# A nanobody against the bS18 acetyltransferase of Monoglobus pectinilyticus

The target was the [ribosomal protein bS18]-alanine N-acetyltransferase of *Monoglobus pectinilyticus*, or possibly one domain of it.

Target sequence: MDMIFKPMDESHIDRLLKIEEKCFLGDSWTRLMFESEVKNKISSFIVALSNDEEAILGYCCVWFIADFAEITNIAVSPEFWRQGIGKTILYYIIEKSKKNKCKYINLEVKSTNIAAISLYEKMGFVSVGQRKKYYKDNSDAILMTKDL

The site spanned several strands and their neighbouring helices and loops. It offered exposed backbone from Thr72 to Val76, a hydrophobic patch at Trp63, Ile65 and Phe68, and charged residues including Glu20, Asp27, Glu70, Arg82 and Arg131.

Starting nanobody sequence: QVQLVETGGGLVQAGGSLRLSCAASGRSVNIYAMAWFRQAPGTEREFVALIFRLGRTAYADSVKGRFVISRDNDKNMAYLQMNSLKSEDTAIYYCGALVPRGGGEGVLFSSNLYWGQGTQVTVSS

Computed backbone of the complex, before any changes:
């Protein structure tokens, strides 16, 4: 699927707020949090857009700190689930991290998100830790890292 | 929903030491990572140090060998021991915390970032 990756800016926030509400039910980012991220120089908040830039397909946020990348957000808009968009965004993050000369990249994933875990493993991530009953549904959080 | 409070700032002579503390509070808080950033007047906030819940650390090159980050997971505390302070270390020091959040299908990972209000560190020559 063709898509355009752009730094998040003020024009994206209304659409991002709608995606957040659908994805995170009561735990979504506020407008102020998005506005703060536009100003944050250590984070790279990126929107994945359709070719005509009318739709936000998904988004990611990565901290580039010292010699590593820390994925703080990666999500796909509900209207575009199960179309390989998450994989494409993750591939983009990996390539951007290599261009930033990172030595490894970190993330966290729900233990019940078998599809995401499978994708991360195929992309060379390995489990390095676990937090028991971390999420509201009592599922664990799995910490994963990839050497670059 | 998570509050961060920094303490330990103040005035110190060059070559001296300070220890900053960051206390995180909030119901059922599990903090994936705690970090220190700093901001001098007229500059942008810059990374200082990071510590993950499992103990791995990272430092900015400018503080490597002089600063040590640590945390107490049971108390949700992070500490920054700052040694051999230089005038360039003068800044407001902010504690940051990454708190993972769950989501529905299509969320591969997400976290909330929280910031404290900051504590002033001033290093005099």
């Amino acid at each position: 699927m063709d898509m355009i990756f752009k730094p998040m800016d003020e024009s994206h926030i209304d659409r991002l707020l709608k995606i957040e509400e659908k994805c995170f039910l009561g735990d979504s980012w506020t407008r102020l949090m998005f506005e703060s991220e536009v100003k944050n120089k250590i984070s790279s908040f990126i929107v994945a857009l359709s070719n005509d830039e009318e739709a936000i397909l998904g988004y990611c946020c990565v901290w580039f700190i010292a010699d590593f990348a820390e994925i703080t957000n990666i999500a796909v808009s509900p209207e575009f689930w199960r179309q390989g968009i998450g994989k494409t965004i993750l591939y983009y993050i990996i390539e951007k991290s290599k261009k930033n000369k990172c030595k490894y990249i970190n993330l966290e994933v729900k233990s019940t998100n078998i599809a995401a875990i499978s994708l991360y493993e195929k992309m060379g991530f390995v489990s390095v830790g676990q937090r028991k009953k971390y999420y509201k549904d009592n599922s664990d959080a799995i910490l994963m890292t990839k050497d670059l | 929903q998570v509050q961060l409070v920094e303490t330990g700032g103040g005035l110190v002579q060059a070559g001296g030491s300070l220890r900053l503390s960051c206390a995180a509070s909030g119901r059922s808080v599990n903090i994936y990572a705690m970090a220190w950033f700093r901001q001098a007047p007229g500059t942008e906030r810059e990374f200082v140090a990071l510590i993950f819940r499992l103990g791995r650390t990272a430092y900015a090159d400018s503080v490597k060998g002089r600063f040590v980050i640590s945390r107490d997971n049971d108390k949700n505390m992070a500490y920054l021991q700052m040694n051999s302070l230089k005038s360039e270390d003068t800044a407001i020091y902010y504690c940051g915390a990454l708190v993972p959040r769950g989501g529905g299908e299509g969320v591969l990972f997400s976290s909330n970032l929280y910031w404290g209000q900051g504590t002033q560190v001033t290093v005099s020559s």

Numbering is sequential along each chain and follows no antibody scheme. Each variant was compared with the parent sequence, the best design up to that point. All structures and outcomes here were predicted by a structural model, and none was measured.

## Tyr32 to Asn, Arg101 to Gly and Phe109 to Tyr

Tyr32 in CDR1 hydrogen-bonded to target Glu70. In CDR3, Arg101 formed a salt bridge with target Glu20, and Phe109 lay against target Ile71, Thr72 and Glu108. The predicted consequence of the three mutations was weakened binding.

Asn32 lost the hydrogen bond and Gly101 the salt bridge, while Tyr109 kept its predecessor's contacts. The two shortened side chains were the likelier cause, though neither was isolated.

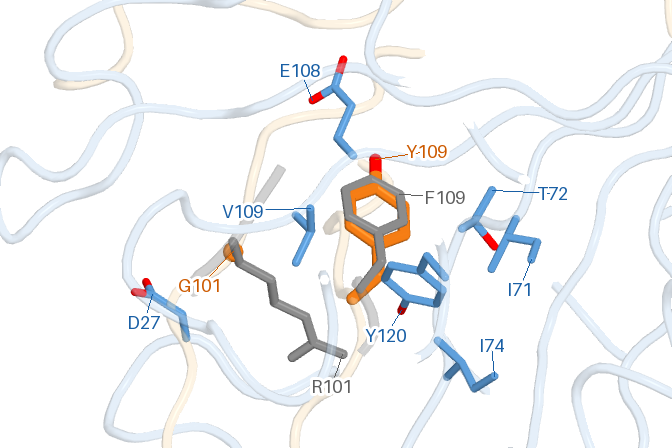
Phe109 to Tyr and Arg101 to Gly, with old side chains in gray, new ones in orange, and target residues including Asp27, Thr72 and Glu108 in blue. In every panel, a dashed line is a polar contact in that particular model; the text counts only contacts that most of the models share.

## Tyr59 to Phe, Leu108 to Gln and Ser111 to Lys

Tyr59 in CDR2 grazed target Ala66. In CDR3, Leu108 nestled among target Ile74, Gly86 and Tyr120, and Ser111 hydrogen-bonded to target Thr72. These mutations in the binder left predicted binding about as it was.

Phe59 had no lasting partner, Gln108 shifted toward target Cys23 and Phe24, and Lys111 paired with target Glu70. Binder Val107 took over the contacts with target Ile74 and Gly86, suggesting that the loop compensated by rearranging.

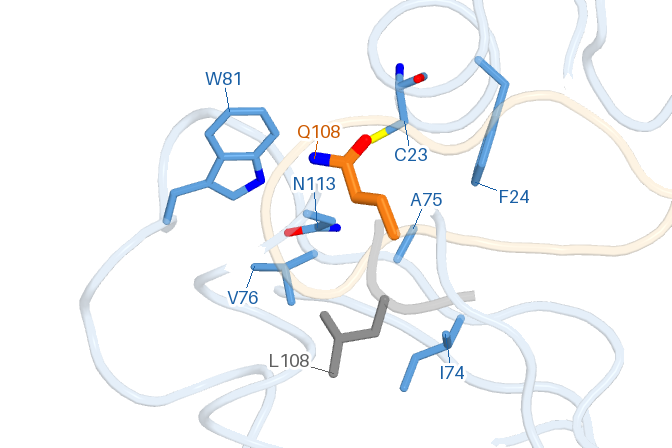
Leu108 to Gln, with target Cys23, Phe24, Ile74 and Ala75.

## Leu54 to Asp

Leu54 in CDR2 rested on target Leu143. Introducing aspartate was expected to make binding little different. Asp54 only brushed target Arg131 and Leu143, so the original hydrophobic contact probably contributed little.

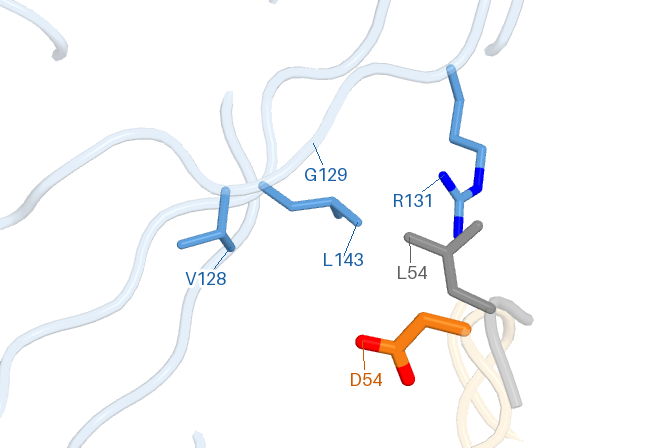
Leu54 to Asp, with target Arg131 and Leu143.

## Tyr32 to Arg

Besides bonding to target Glu70, Tyr32 touched target Glu108, Arg131 and Leu143. The computed consequence of arginine here was preserved binding.

Arg32 formed a salt bridge with target Glu70 and a hydrogen bond to the backbone of target Ile71, but left target Arg131 and Leu143. Gains and losses apparently cancelled.

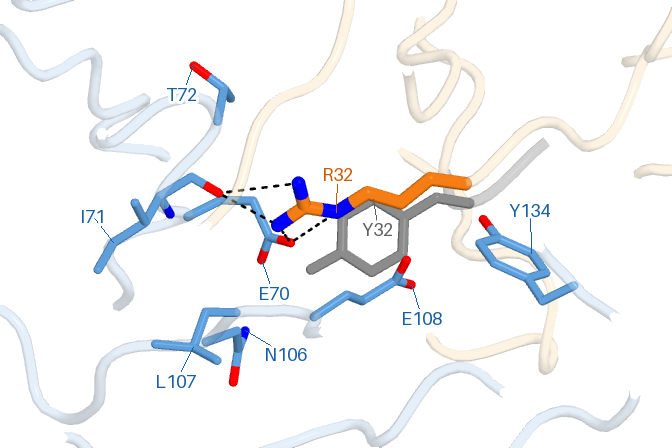
Tyr32 to Arg, with target Glu70, Ile71 and Glu108.

## Tyr59 to Phe, Gly106 to Ile and Ser110 to Leu

Tyr59 lay at the margin, by target Ala66. In CDR3, Gly106 shared a backbone hydrogen bond with target Val76, while Ser110 touched target Phe24 and bonded to target Asn73. Together, these mutations greatly weakened predicted binding.

The nanobody could not be placed reliably, leaving no contacts to interpret. Because Phe59 had been tolerated in another combination, crowding by the larger CDR3 side chains was a plausible cause.

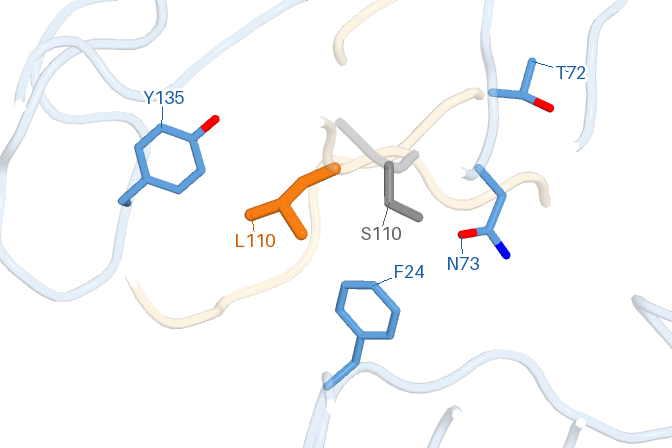
Ser110 to Leu, with target Phe24, Thr72 and Asn73.

## Tyr32 to Pro, Leu50 to Arg and Ser111 to Tyr

Tyr32 and Ser111 hydrogen-bonded to target Glu70 and Thr72 respectively, and Leu50 in CDR2 leaned on target Phe68. Adding these mutations was expected to make binding much weaker.

No dependable bound arrangement emerged. Proline restricts the backbone, arginine brings charge to a hydrophobic patch, and tyrosine needs more room than serine, so any of them could have contributed.

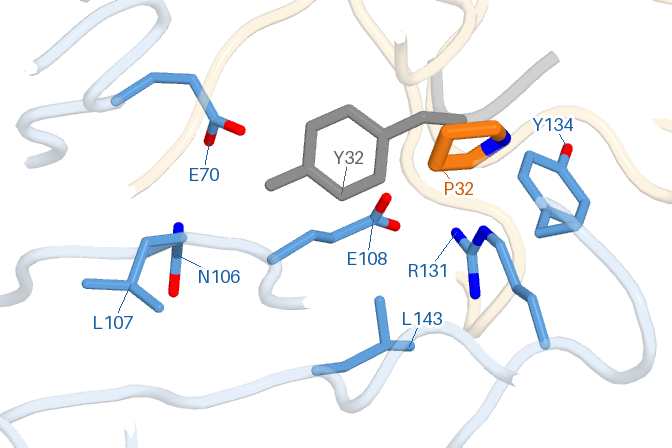
Tyr32 to Pro, with target Glu70, Glu108 and Arg131.

## Asn112 to Lys

Asn112 in CDR3 hydrogen-bonded to target Trp29 and touched target Met33. The predicted consequence of lysine was strengthened binding, and Lys112 entered the parent sequence.

It stayed against both residues while adding a salt bridge to target Asp27 and a hydrogen bond to the backbone of target Ser28. Lysine probably suited this loop because its hydrocarbon stem could cross nonpolar surface and deliver a positive charge to the acid beyond.

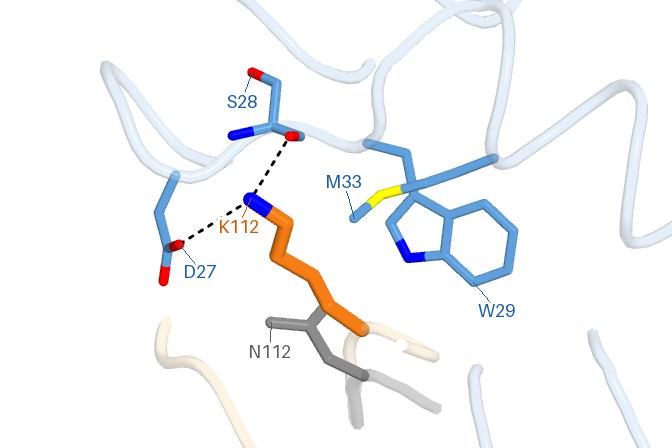
Asn112 to Lys, with target Asp27, Ser28, Trp29 and Met33.

## Phe52 to Ala

Phe52 in CDR2 lay against target Phe68 and Glu70. This truncation in the binder left modelled binding essentially as it was. Ala52 made no persistent contact, suggesting that the ring had occupied the interface without contributing much.

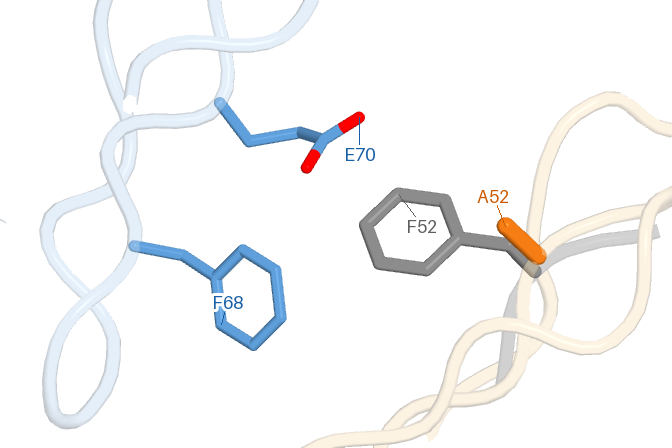
Phe52 to Ala, with target Phe68 and Glu70.

## Phe109 to Val

Phe109 touched target Ile71, Thr72 and Glu108 and shared a backbone hydrogen bond with target Ile74. Introducing valine was expected to make binding tighter, and the mutation was carried forward.

Val109 kept the backbone bond and settled against target Thr72, Asn73 and Ile74. A compact, beta-branched residue favors an extended backbone, which may have improved pairing with this strand.

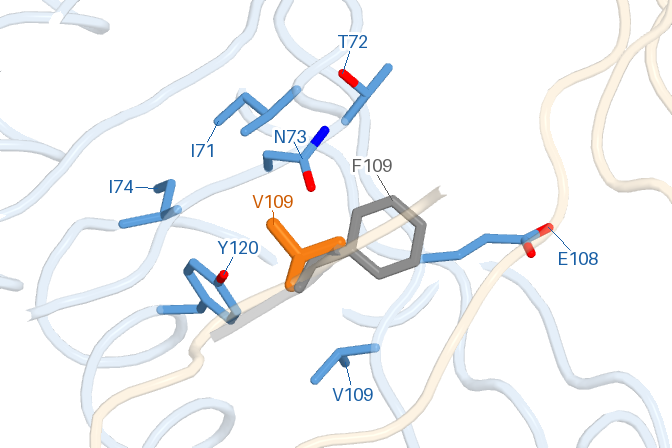
Phe109 to Val, with target Ile71, Thr72, Asn73 and Ile74.

## Tyr32 to Arg alongside Val109 and Lys112

In this parent sequence, Tyr32 contacted target Glu70 and Glu108, and its backbone bonded to target Tyr134. The modelled consequence of arginine was again preserved binding, and tyrosine stayed.

Arg32 paired with target Glu70 and bonded to the backbone of target Ile71, but lost the link to target Tyr134. The cost of stripping water from the charges may also have offset the salt bridge.

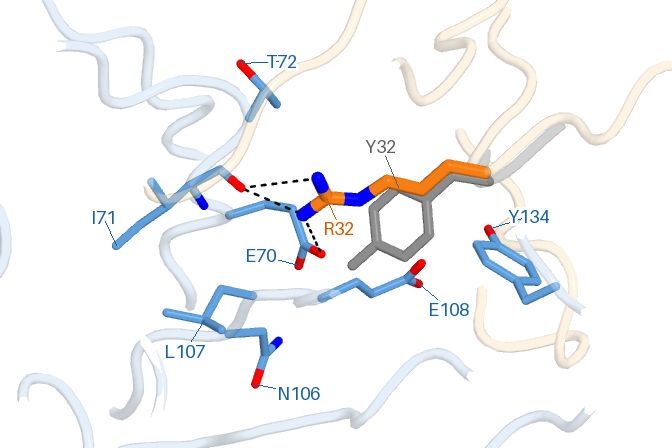
Tyr32 to Arg, with target Glu70, Ile71 and Tyr134.

## Lys112 to Ala

Lys112 engaged target Asp27, Ser28, Trp29 and Met33. Cutting it back to alanine weakened predicted binding. Ala112 retained only the contact with target Trp29, supporting the inference that lysine's reach and charge mattered.

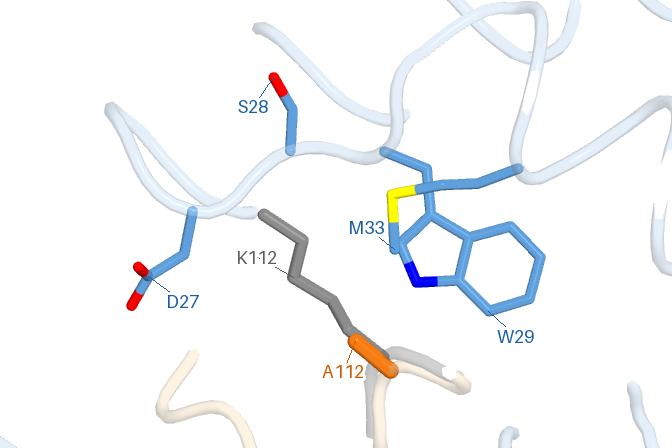
Lys112 to Ala, with target Asp27, Ser28, Trp29 and Met33.

## Pro100 to Leu, Gly106 to Tyr and Leu108 to Trp

In CDR3, Pro100 rested on target Tyr134 and Tyr135, Gly106 bonded to target Val76, and Leu108 sat among target Ile74, Gly86, Ala116 and Tyr120. Adding these mutations was expected to make binding far weaker.

The model found no trustworthy placement. Three enlarged side chains may have overfilled the site. Both variants that replaced Gly106 fared very poorly, although neither isolated that mutation.

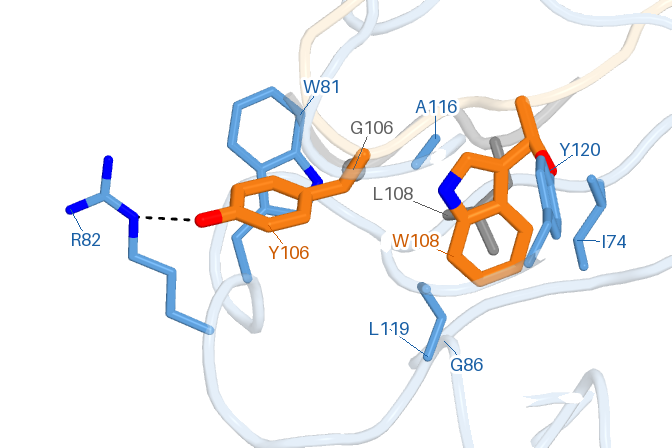
Leu108 to Trp and Gly106 to Tyr, with target Ile74, Trp81, Gly86 and Tyr120.

## Arg101 to Lys

Arg101 paired with target Glu20, touched target Phe24 and hydrogen-bonded to the backbone of target Asp27. The predicted consequence of lysine was weakened binding.

Lys101 kept the salt bridge but lost the bond to the backbone. Charge alone seemed insufficient, perhaps because arginine's broad guanidinium group can more readily serve two partners.

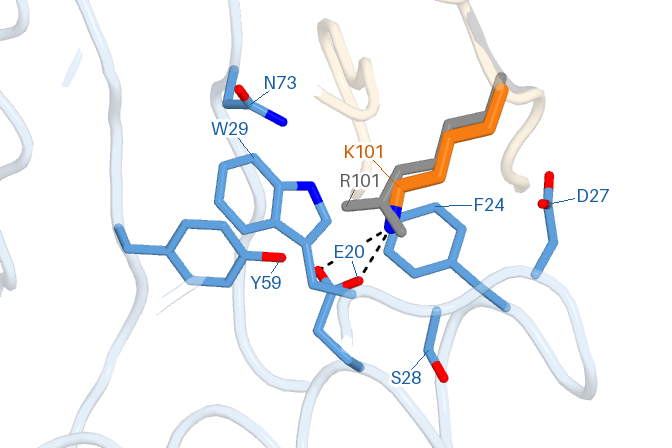
Arg101 to Lys, with target Glu20, Phe24 and Asp27.

## Glu105 to Trp

Glu105 in CDR3 lay against target Trp81 and formed a salt bridge with target Arg82. This aromatic substitution in the binder weakened computed binding. Trp105 still met target Trp81, but that contact apparently could not make up for the lost charge pair.

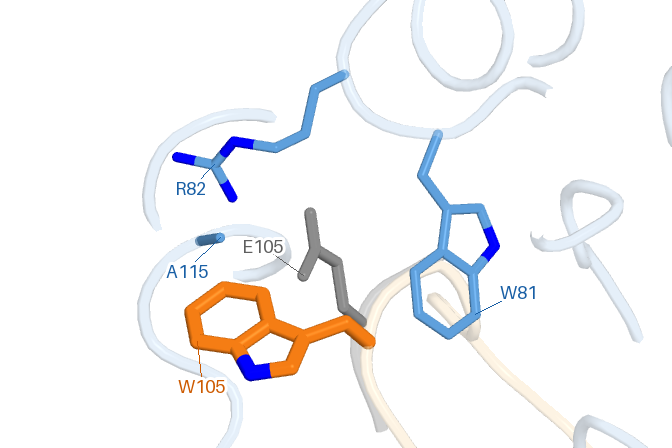
Glu105 to Trp, with target Trp81 and Arg82.

## Leu54 to His

In this parent sequence, Leu54 touched target Arg131. Introducing histidine was expected to make no real difference to binding. His54 only skimmed target Glu70 and Arg131, which, like the aspartate result, suggested a permissive position.

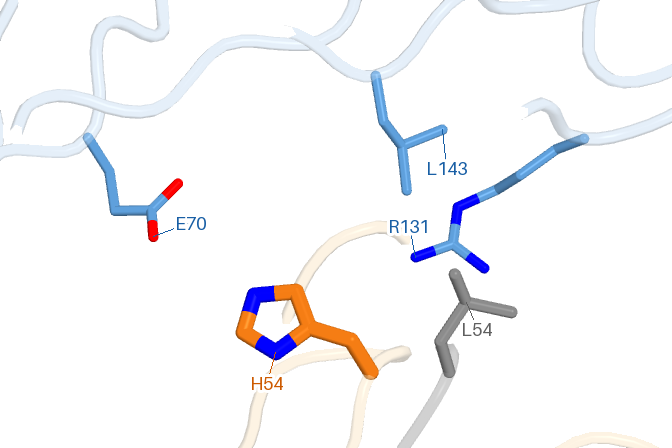
Leu54 to His, with target Glu70, Arg131 and Leu143.

## Tyr32 to Arg, Arg53 to Tyr and Gly104 to Asn

Tyr32 hydrogen-bonded to target Glu70, Arg53 in CDR2 sat against the similarly charged target Arg131, and Gly104 in CDR3 had no stable partner. The predicted consequence of the three mutations was strengthened binding, and all were kept.

Arg32 formed its salt bridge with target Glu70, Tyr53 lay against target Arg131, and Asn104 lightly brushed target Trp81 and Asn113. Since Arg32 alone had been neutral, relief of repulsion at binder position 53 was a plausible explanation, but a role for Asn104 or a joint effect could not be excluded.

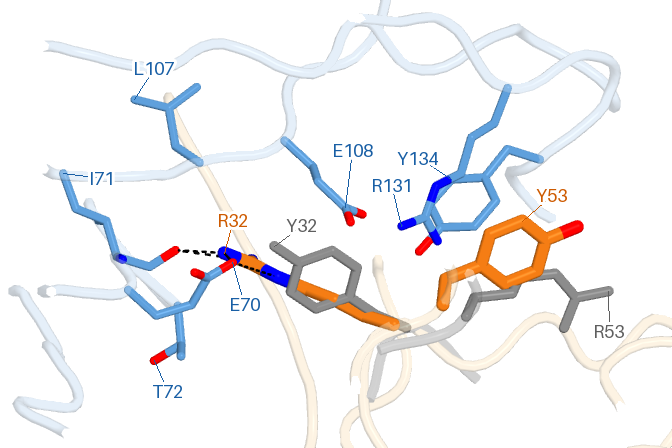
Tyr32 to Arg and Arg53 to Tyr, with target Glu70, Glu108 and Arg131.

## The resulting design and the target's preferences

The best design carried Tyr32 to Arg, Arg53 to Tyr, Gly104 to Asn, Phe109 to Val and Asn112 to Lys. It was predicted to bind far better than the starting nanobody, with moderate confidence in the modelled interface.

Final sequence: QVQLVETGGGLVQAGGSLRLSCAASGRSVNIRAMAWFRQAPGTEREFVALIFYLGRTAYADSVKGRFVISRDNDKNMAYLQMNSLKSEDTAIYYCGALVPRGGNEGVLVSSKLYWGQGTQVTVSS

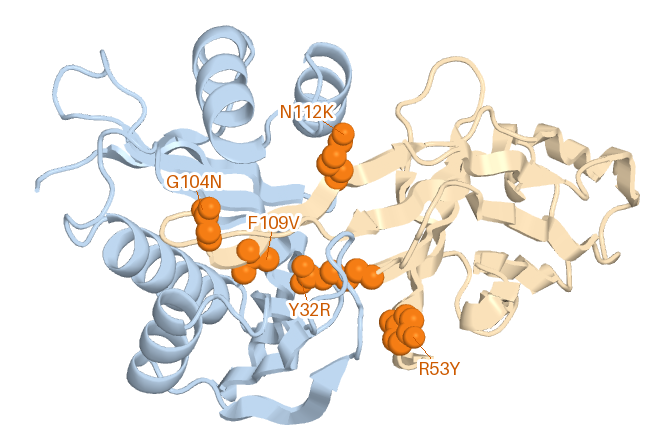
The whole final complex, with the target in pale blue, the binder in pale orange and side chains that differ from the start as orange spheres.

The predictions favored a CDR3 whose backbone, at binder positions 106, 108, 109 and 111, paired with target Thr72, Ile74 and Val76, with valine preferred over phenylalanine at 109. Around this core they favored three charged side chains: Arg101 for target Glu20, Glu105 for target Arg82, and Lys112 for target Asp27. Binder Phe47, Leu50, Leu98 and Leu113 covered target Trp63 and Ile65, though none was tested alone.

Binder position 32 accepted tyrosine or arginine, and positions 52 and 54 tolerated the replacements tried. An uncharged aromatic residue facing target Arg131 was favored, but only as part of a combination. The predictions argued against giving up the CDR3 salt bridges or exchanging Arg101 for lysine. Less certainly, since the evidence came from combined mutations, they also argued against crowding the paired stretch of CDR3 with bulky hydrophobic or aromatic side chains, particularly in place of Gly106.